Mutating a nanobody against a Methyloligella Hpt domain protein

Target sequence: MPTPSDSVRRAEAAVEALSPSFRAWLGEEVQALVEACRAAETEDFSIESRQGIYLSAHTLKGQASTLGQPQIAKLAASLCRLLGHWRPSEDYRELAAEHVAAIDGVYRRNDPEIANRLAYALVQEMNRRTDALLDAPAESE

Starting nanobody: QVQLQESGGGLVQAGGSLRLSCAVSGIILSTYFNYWYRQAPGKQRELVAIITISGLTVYADSAKGRFTISRDNTKNTVYLQMDNLKPEDTAVYYCNADRFSDDYWGQGTQVTVSS

Predicted starting complex, target first:
């Protein structure tokens, strides 16, 4: 079984091998996610606006690793989990928006070393906070 | 109207310390990624430090172990504590707040480190 450092090195090499057309396609999908999140913020994350976020997040979850961005795929997977077990609250809305900001932030970093450090830290943090929120007792309804 | 105002720069001898501040109005700073960049004369601007929305920190290699980024949400201010300064740290330092397409910059503060 490969060590964590071997897996990290392979992921870093894949990110650096990204072609310009794959990066442009990823950029369009990240931008769609950002726009969906902005719409959701104006609607207090209504059911319809969350579906818009989910569509883009699900696309990134399924495609970004193949296009050399496995950390974006992991962030998108965490976001899909949060949206799929949604309980209306400020904590859920804030964490959803933070996931989108994390994906956008990782995508927009052009320095590979910085992007990899940021991505790794954000994946760990977003997963941990999503797990904690989904495991918390539900507020009374 | 969004305003980012850096302060705390100046002249310091090598080995000294400075604390830069970036006071922000018009946005809630903690909902943005916050950055410090620097640009020395004749060089490209380079990233120094990041503090994420959740408060995680990431540093460029040139800053690791010597610089510390932090944020005070009650003062809507981000800081850069710079210790063990070297002449190579001489630059104009800029703060940046970034979220999606909202990308805000301060005007910069000069740091000069003499040997």
């Amino acid at each position: 079984m490969p060590t964590p450092s071997d897996s990290v090195r392979r992921a870093e090499a894949a990110v650096e091998a990204l072609s310009p057309s794959f990066r442009a396609w990823l950029g369009e999908e990240v931008q769609a996610l950002v726009e969906a999140c902005r719409a959701a913020e104006t609607e207090d994350f209504s059911i319809e606006s969350r579906q818009g976020i989910y569509l883009s997040a699900h696309t990134l979850k399924g495609q970004a690793s193949t296009l050399g961005q496995p950390q974006i795929a992991k962030l998108a997977a965490s976001l899909c989990r949060l949206l799929g077990h949604w309980r209306p609250s400020e904590d859920y809305r804030e964490l959803a928006a933070e996931h989108v900001a994390a994906i956008d932030g990782v995508y927009r970093r052009n320095d590979p070393e910085i992007a990899n450090r940021l991505a790794y830290a954000l994946v760990q943090e977003m997963n941990r906070r999503t797990d904690a929120l989904l495991d918390a007792p539900a507020e009374s309804e | 109207q969004v305003q980012l105002q850096e302060s705390g720069g100046g002249l310091v001898q090598a080995g000294g310390s400075l604390r830069l501040s970036c006071a922000v109005s018009g946005i809630i700073l903690s909902t943005y990624f916050n950055y410090w960049y620097r640009q020395a004369p004749g060089k490209q601007r380079e990233l120094v430090a990041i503090i994420t929305i959740s408060g995680l920190t990431v540093y460029a290699d040139s800053a690791k172990g010597r610089f510390t980024i932090s944020r005070d949400n009650t003062k809507n201010t981000v800081y850069l504590q710079m210790d063990n300064l070297k002449p190579e740290d001489t630059a104009v330092y800029y703060c940046n707040a970034d979220r999606f397409s909202d990308d805000y910059w301060g005007q910069g503060t000069q740091v000069t480190v003499s040997s």

The site is largely helical, with nonpolar patches around target V34, A101 and L122 bordered by charges, including R38, E41, D104, R108 and R109. All structures and outcomes are computed predictions, untested by experiment.

Numbering is sequential along each chain. Mutated positions are the binder's, and the residues they touch are the target's. Each step modifies the parent sequence, the best design so far.

1. Q: F33 touches A101, A102, L118 and L122; L56 touches A121 and E125; Y35 and S101 hydrogen-bond to R109 and R38, respectively. Where do F to I at position 33, Y to F at 35, L to P at 56 and S to G at 101 leave binding?

A: Far behind the parent sequence in prediction, with no reliable pose. Lost hydrogen bonds may contribute.

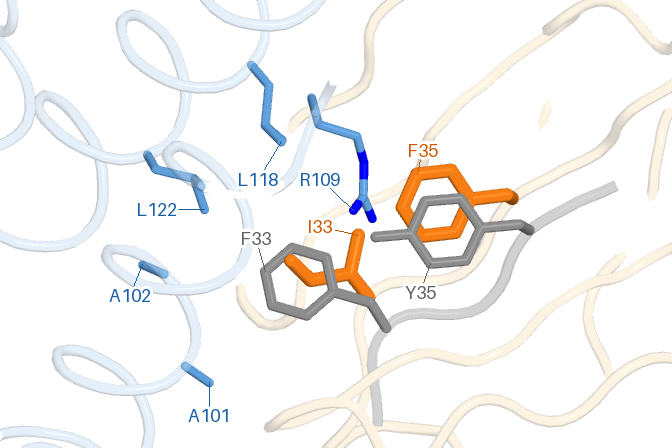
Mutations at 33 and 35 (old side chains gray, new orange) near target R109 and L118 (blue). Dashes in these pictures mark polar contacts in a single prediction; the text goes by what most predictions agree on, which may be fewer bonds.

2. Q: D98 pairs with R108, G55 lacks steady contact, and F33 and L56 pack as above. Are F to R at position 33, G to L at 55, L to V at 56 and D to E at 98 likely to make the binder stickier?

A: No, it is predicted to be less sticky. R33 bonds to A101's backbone, but E98 only grazes R108 and Y35 loses its R109 bond, possibly outweighing that gain.

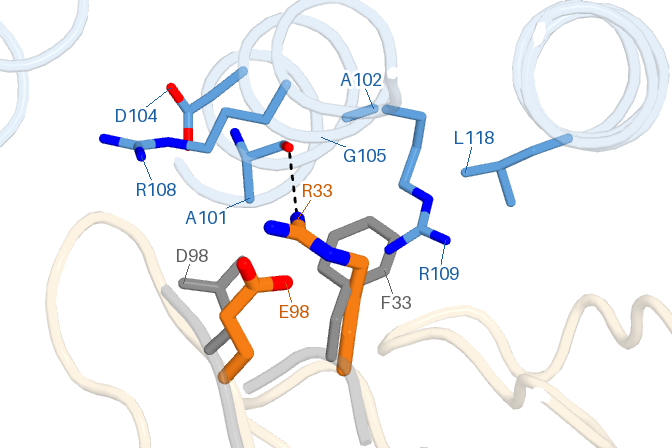
Mutations at 33 and 98 near target A101 and R108.

3. Q: L29 lacks steady contact; S54 skims E98, E125 and R129. Do L to I at position 29, S to V at 54, L to V at 56 and S to D at 101 worsen binding?

A: No, predicted binding improves, and all carry forward. In CDR2, V54 packs against E98, E125, M126 and R129, its backbone bonding to R129, while V56 adds L122. D101 pairs with R108. Fuller packing plausibly helps.

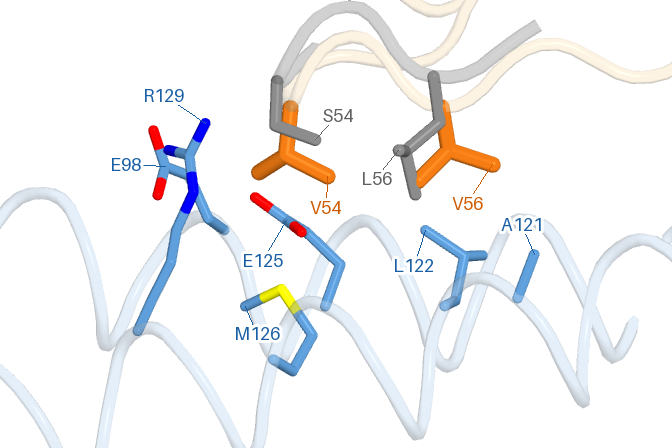
Mutations at 54 and 56 near target L122 and M126.

4. Q: F33 and V54 provide packing, I50 grazes I114, and D98 now pairs with R109. Should I worry about F to I at position 33, I to K at 50, V to L at 54 and D to S at 98?

A: Yes, binding is predicted to worsen greatly, without a dependable pose. Lysine may sit poorly beside nonpolar target I114.

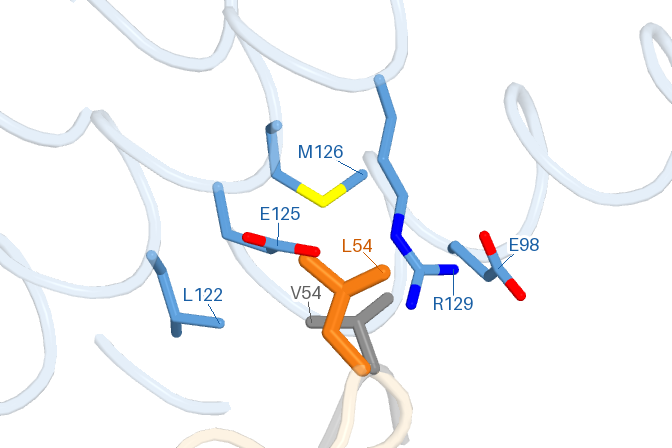
V to L at 54, overlaid on the parent pose, near target M126.

5. Q: Y32 has no steady partner; F33 touches A101, A102, G105, L118 and L122. Would Y to H at position 32 and F to L at 33 be a setback?

A: No, a predicted advance, and both are kept. L33 touches just A101 and L118, and CDR2 loses some packing. New hydrogen bonds, from binder Y37 to R109 and binder T52 to E98, may compensate.

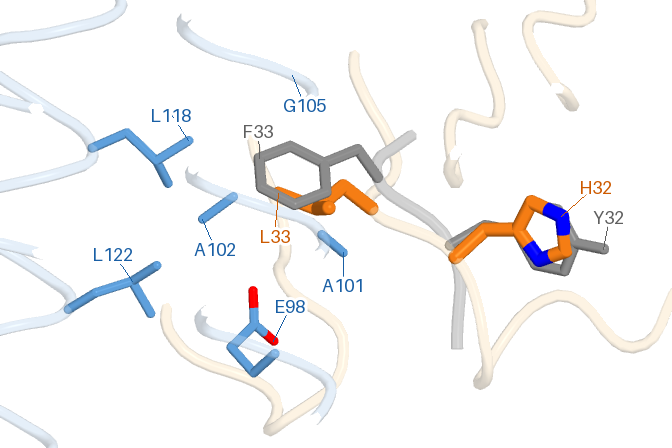
Mutations at 32 and 33 near target A101 and L118.

6. Q: V58 touches R117, D98 pairs with R108 and R109, R99 pairs with E41, and F100 nestles among V34, C37, R38, V100, A101 and D104. Will V to Q at position 58, D to E at 98, R to K at 99 and F to M at 100 weaken binding?

A: Yes, greatly in the model, which finds no convincing pose. Charges are preserved, making the lost CDR3 ring a suspect.

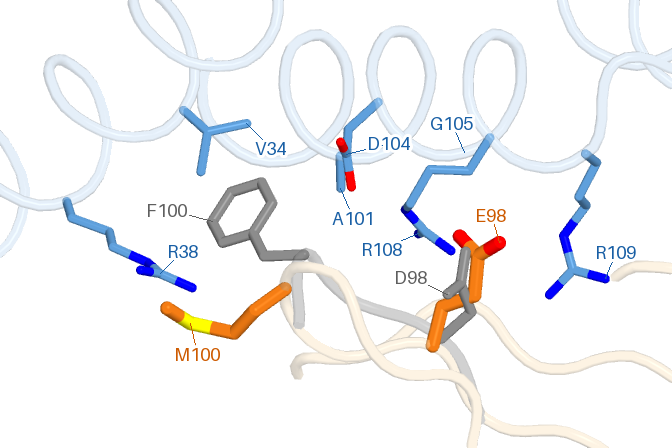
Mutations at 98 and 100, overlaid on the parent pose, near target V34 and R108.

7. Q: I53 contacts E98, and V56 touches E125. Where do I to K at position 53 and V to R at 56 place the design?

A: Far behind in predicted binding, with no trustworthy pose. Despite the nearby glutamates, long positive side chains may not fit.

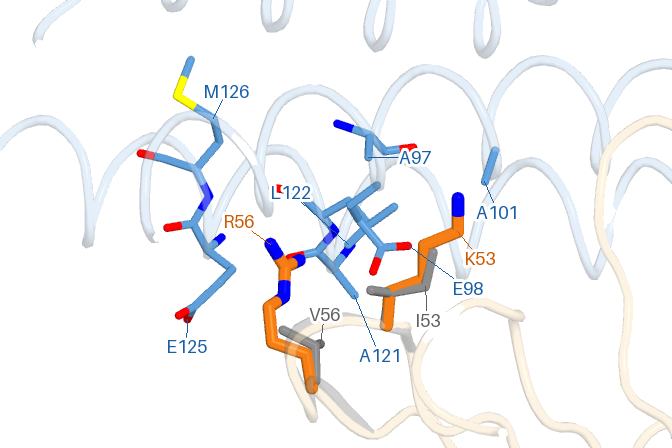
Mutations at 53 and 56, overlaid on the parent pose, near target E98 and E125.

8. Q: T52 and V54's backbone bond to E98; D101 pairs with R38, and D103 with R108 and R109. Would T to I at position 52, V to Y at 54, D to L at 101 and D to E at 103 add stickiness?

A: No, far weaker binding is predicted, and placement is uncertain. Lost polar contacts or crowding could be responsible.

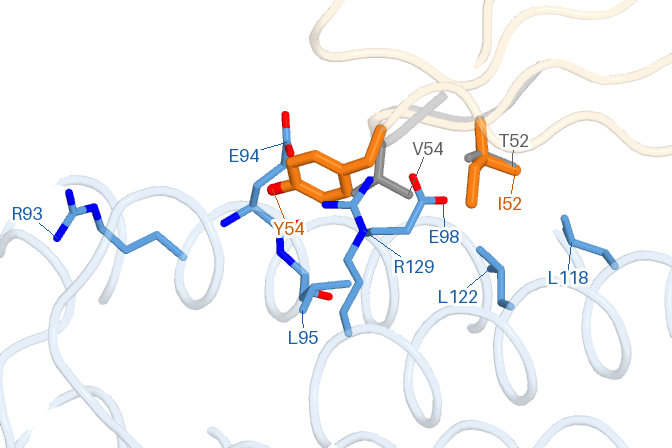
Mutations at 52 and 54, overlaid on the parent pose, near target E94 and E98.

9. Q: L33 touches A101 and L118, I53 and V54 contact E98, and D103 pairs as above. Is binding worse with L to R at position 33, I to S at 53, V to S at 54 and D to S at 103?

A: Yes, far worse in prediction, with no reliable pose. The serines may sacrifice CDR2 packing.

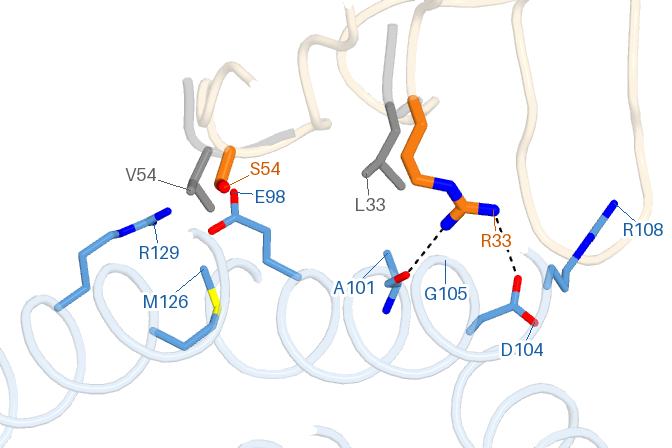
Mutations at 33 and 54 near target D104 and M126.

10. Q: Y35 rests against R109, and N96 hydrogen-bonds to it. Are Y to H at position 35 and N to L at 96 cause for worry?

A: Yes, predicted binding falls sharply. H35 only brushes R109, L96 has no steady partner, and binder Y37 loses its R109 bond. L33 also loses its packing, suggesting that contacts around this arginine support their neighbors.

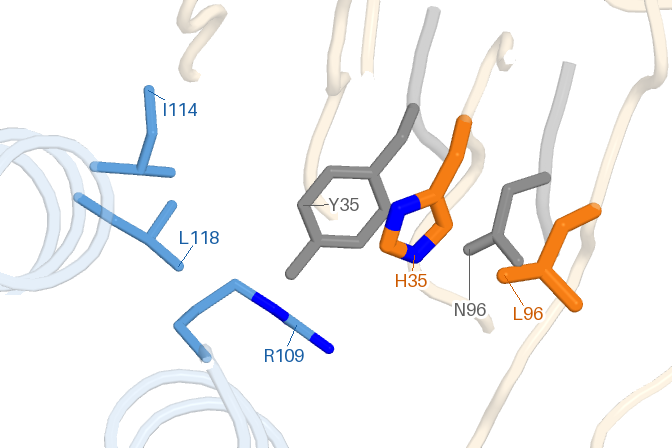
Mutations at 35 and 96 near target R109.

11. Q: I28 lacks steady contact, L33 touches A101 and L118, I53 contacts E98, and D98 pairs with R108 and R109. Would I to P at position 28, L to R at 33, I to S at 53 and D to E at 98 move the binder backward?

A: No, forward in predicted binding, giving a new parent sequence. R33 bonds to A101's backbone and pairs with D104, S53 grazes target E98, and binder E98 pairs with R109. The D104 salt bridge, absent in step 2, may help despite nearby target R108.

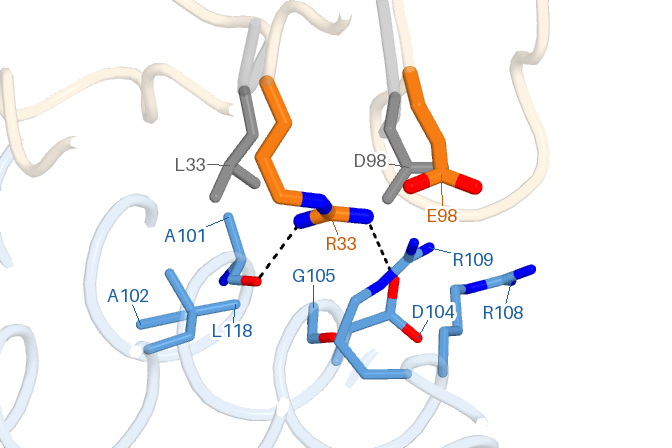
Mutations at 33 and 98 near target D104 and R109.

12. Q: Y35 bonds to R109, S53 grazes E98, F100 covers the V34 patch, and D101 pairs with R108. Will Y to W at position 35, S to N at 53, F to Q at 100 and D to A at 101 weaken binding?

A: Yes, severely in prediction, leaving no credible pose. Polar glutamine probably suits that largely nonpolar patch poorly.

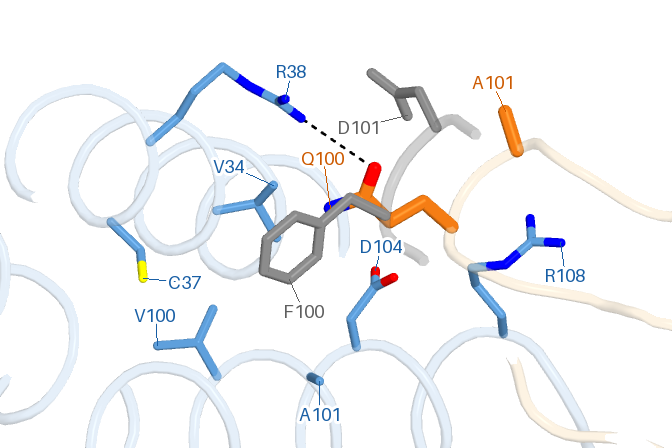
Mutations at 100 and 101 near target V34 and R108.

13. Q: R33 pairs with D104, S53 skims E98, and V56 touches A121, L122 and E125. Where does binding stand after R to K at position 33, S to D at 53 and V to I at 56?

A: Far behind, as modelled. I56 keeps those contacts and D53 grazes E98 and A101, but K33 merely brushes G105. Lysine seemingly cannot reproduce arginine's bonding.

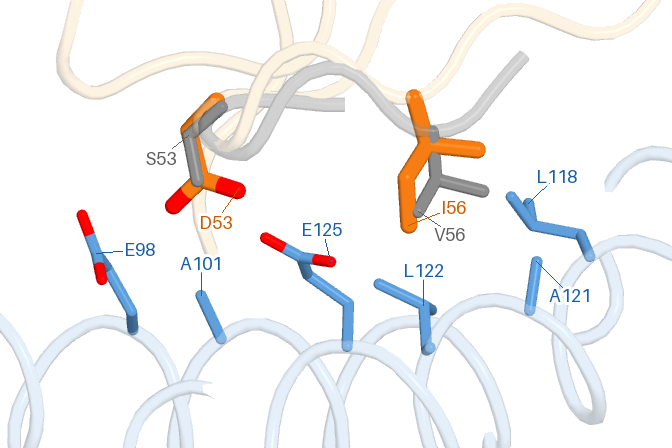
Mutations at 53 and 56 near target E98 and L122.

14. Q: I50 skims R109 and I114, T52 touches L122, and F100 covers its patch. Could I to Q at position 50, T to I at 52 and F to T at 100 make the binder stickier?

A: No, it is predicted to be far less sticky, with no settled pose. Threonine may be too small to replace the ring.

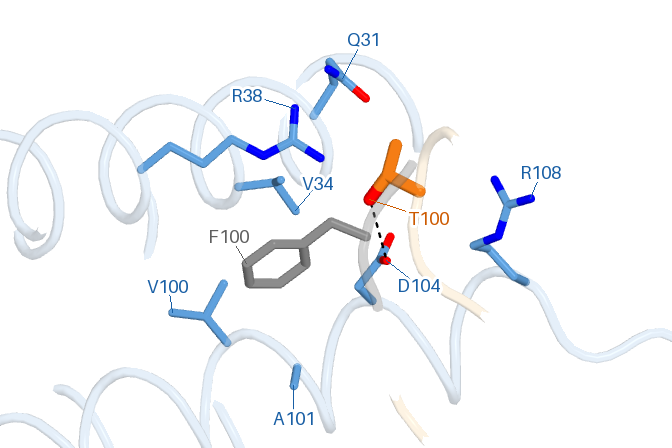
F to T at 100 near target V34 and V100.

15. Q: T52 touches L122, R99 pairs with E41, and D101 with R108. Is binding poorer with T to V at position 52, R to L at 99 and D to Y at 101?

A: Yes, much poorer by prediction. V52 and L99 make only glancing contact, while Y101 bonds to Q31. The lost salt bridges and V54's lost hold on R129 may both matter.

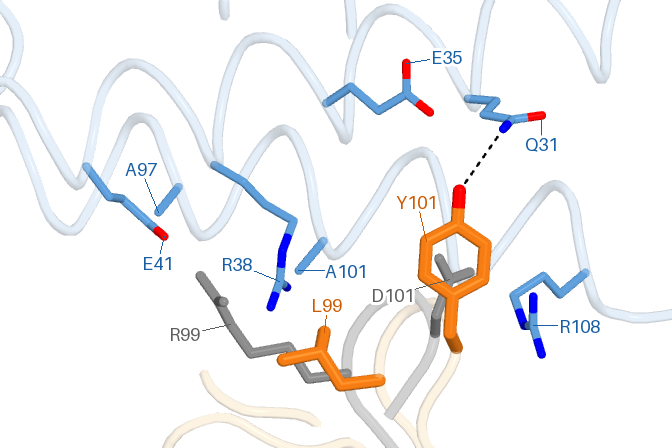
Mutations at 99 and 101 near target Q31 and E41.

16. Q: T31 and D103 now lack steady contacts, and S53 grazes E98. Should I fear T to I at position 31, S to D at 53 and D to S at 103?

A: No, binding is expected to improve, and all are kept. D53 skims E98 and A101, the others have no steady partners, and some bonds to target R108 and R109 disappear. The contacts do not explain this gain.

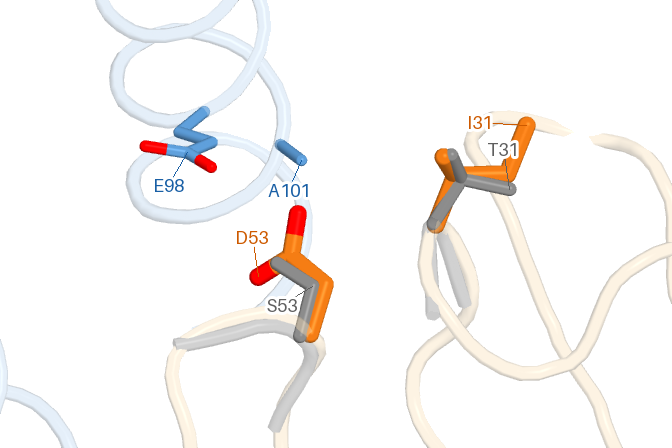
Mutations at 31 and 53 with target E98 and A101.

17. Q: N34 and G55 have no steady partners, and D53 skims E98 and A101. Would N to L at position 34, D to S at 53 and G to L at 55 lose ground?

A: No, predicted binding roughly stands still, so the parent sequence stays. S53 bonds to target E98 and bonds to target R109 return elsewhere, without evident benefit. Neither leucine makes steady contact.

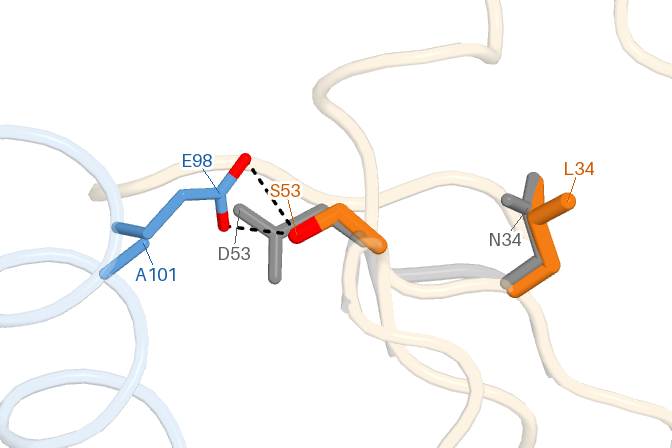
Mutations at 34 and 53 with target E98 and A101.

18. Q: R33 pairs with D104, D53 skims E98, V56 touches the L122 patch, and D101 pairs with R38. Will R to Y at position 33, D to T at 53, V to Y at 56 and D to F at 101 weaken binding?

A: Yes, greatly in prediction, with no dependable pose. The rings remove charge pairing and may crowd the interface.

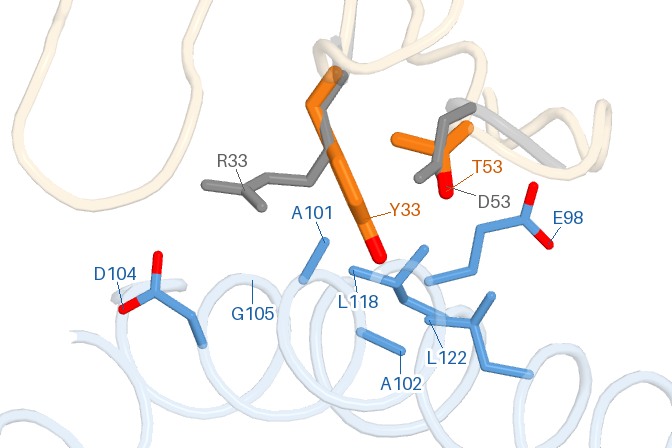
Mutations at 33 and 53 near target E98 and D104.

The best design, from step 16, is predicted to bind far better than the start: QVQLQESGGGLVQAGGSLRLSCAVSGIPISIHRNYWYRQAPGKQRELVAIITDVGVTVYADSAKGRFTISRDNTKNTVYLQMDNLKPEDTAVYYCNAERFDDSYWGQGTQVTVSS

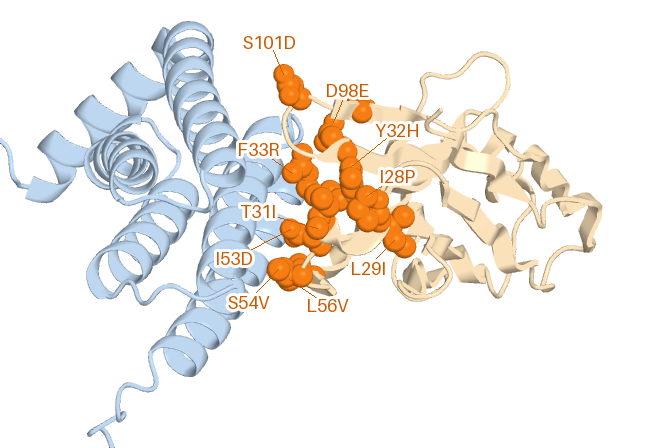
The final complex, with target pale blue, binder pale orange and side chains differing from the start as orange spheres.

The predictions favor phenylalanine at binder position 100, against the target's V34 patch, flanked by R99 for target E41 and by D101 and D102 for target R38. In CDR2, they favor compact T52, V54 and V56 along the target helix spanning A121 to R129. Arginine suits position 33 when it reaches target D104. Binder Y35 and Y37 hold target R109, while binder L47, V58, Y59 and D61 cover the region around target I114 and R117.

The predictions discourage replacing F100, putting lysine at 33, enlarging CDR2's contact residues or making them positive, and stripping the charges at 99 and 101. Because every step combines mutations, these individual preferences remain inferences.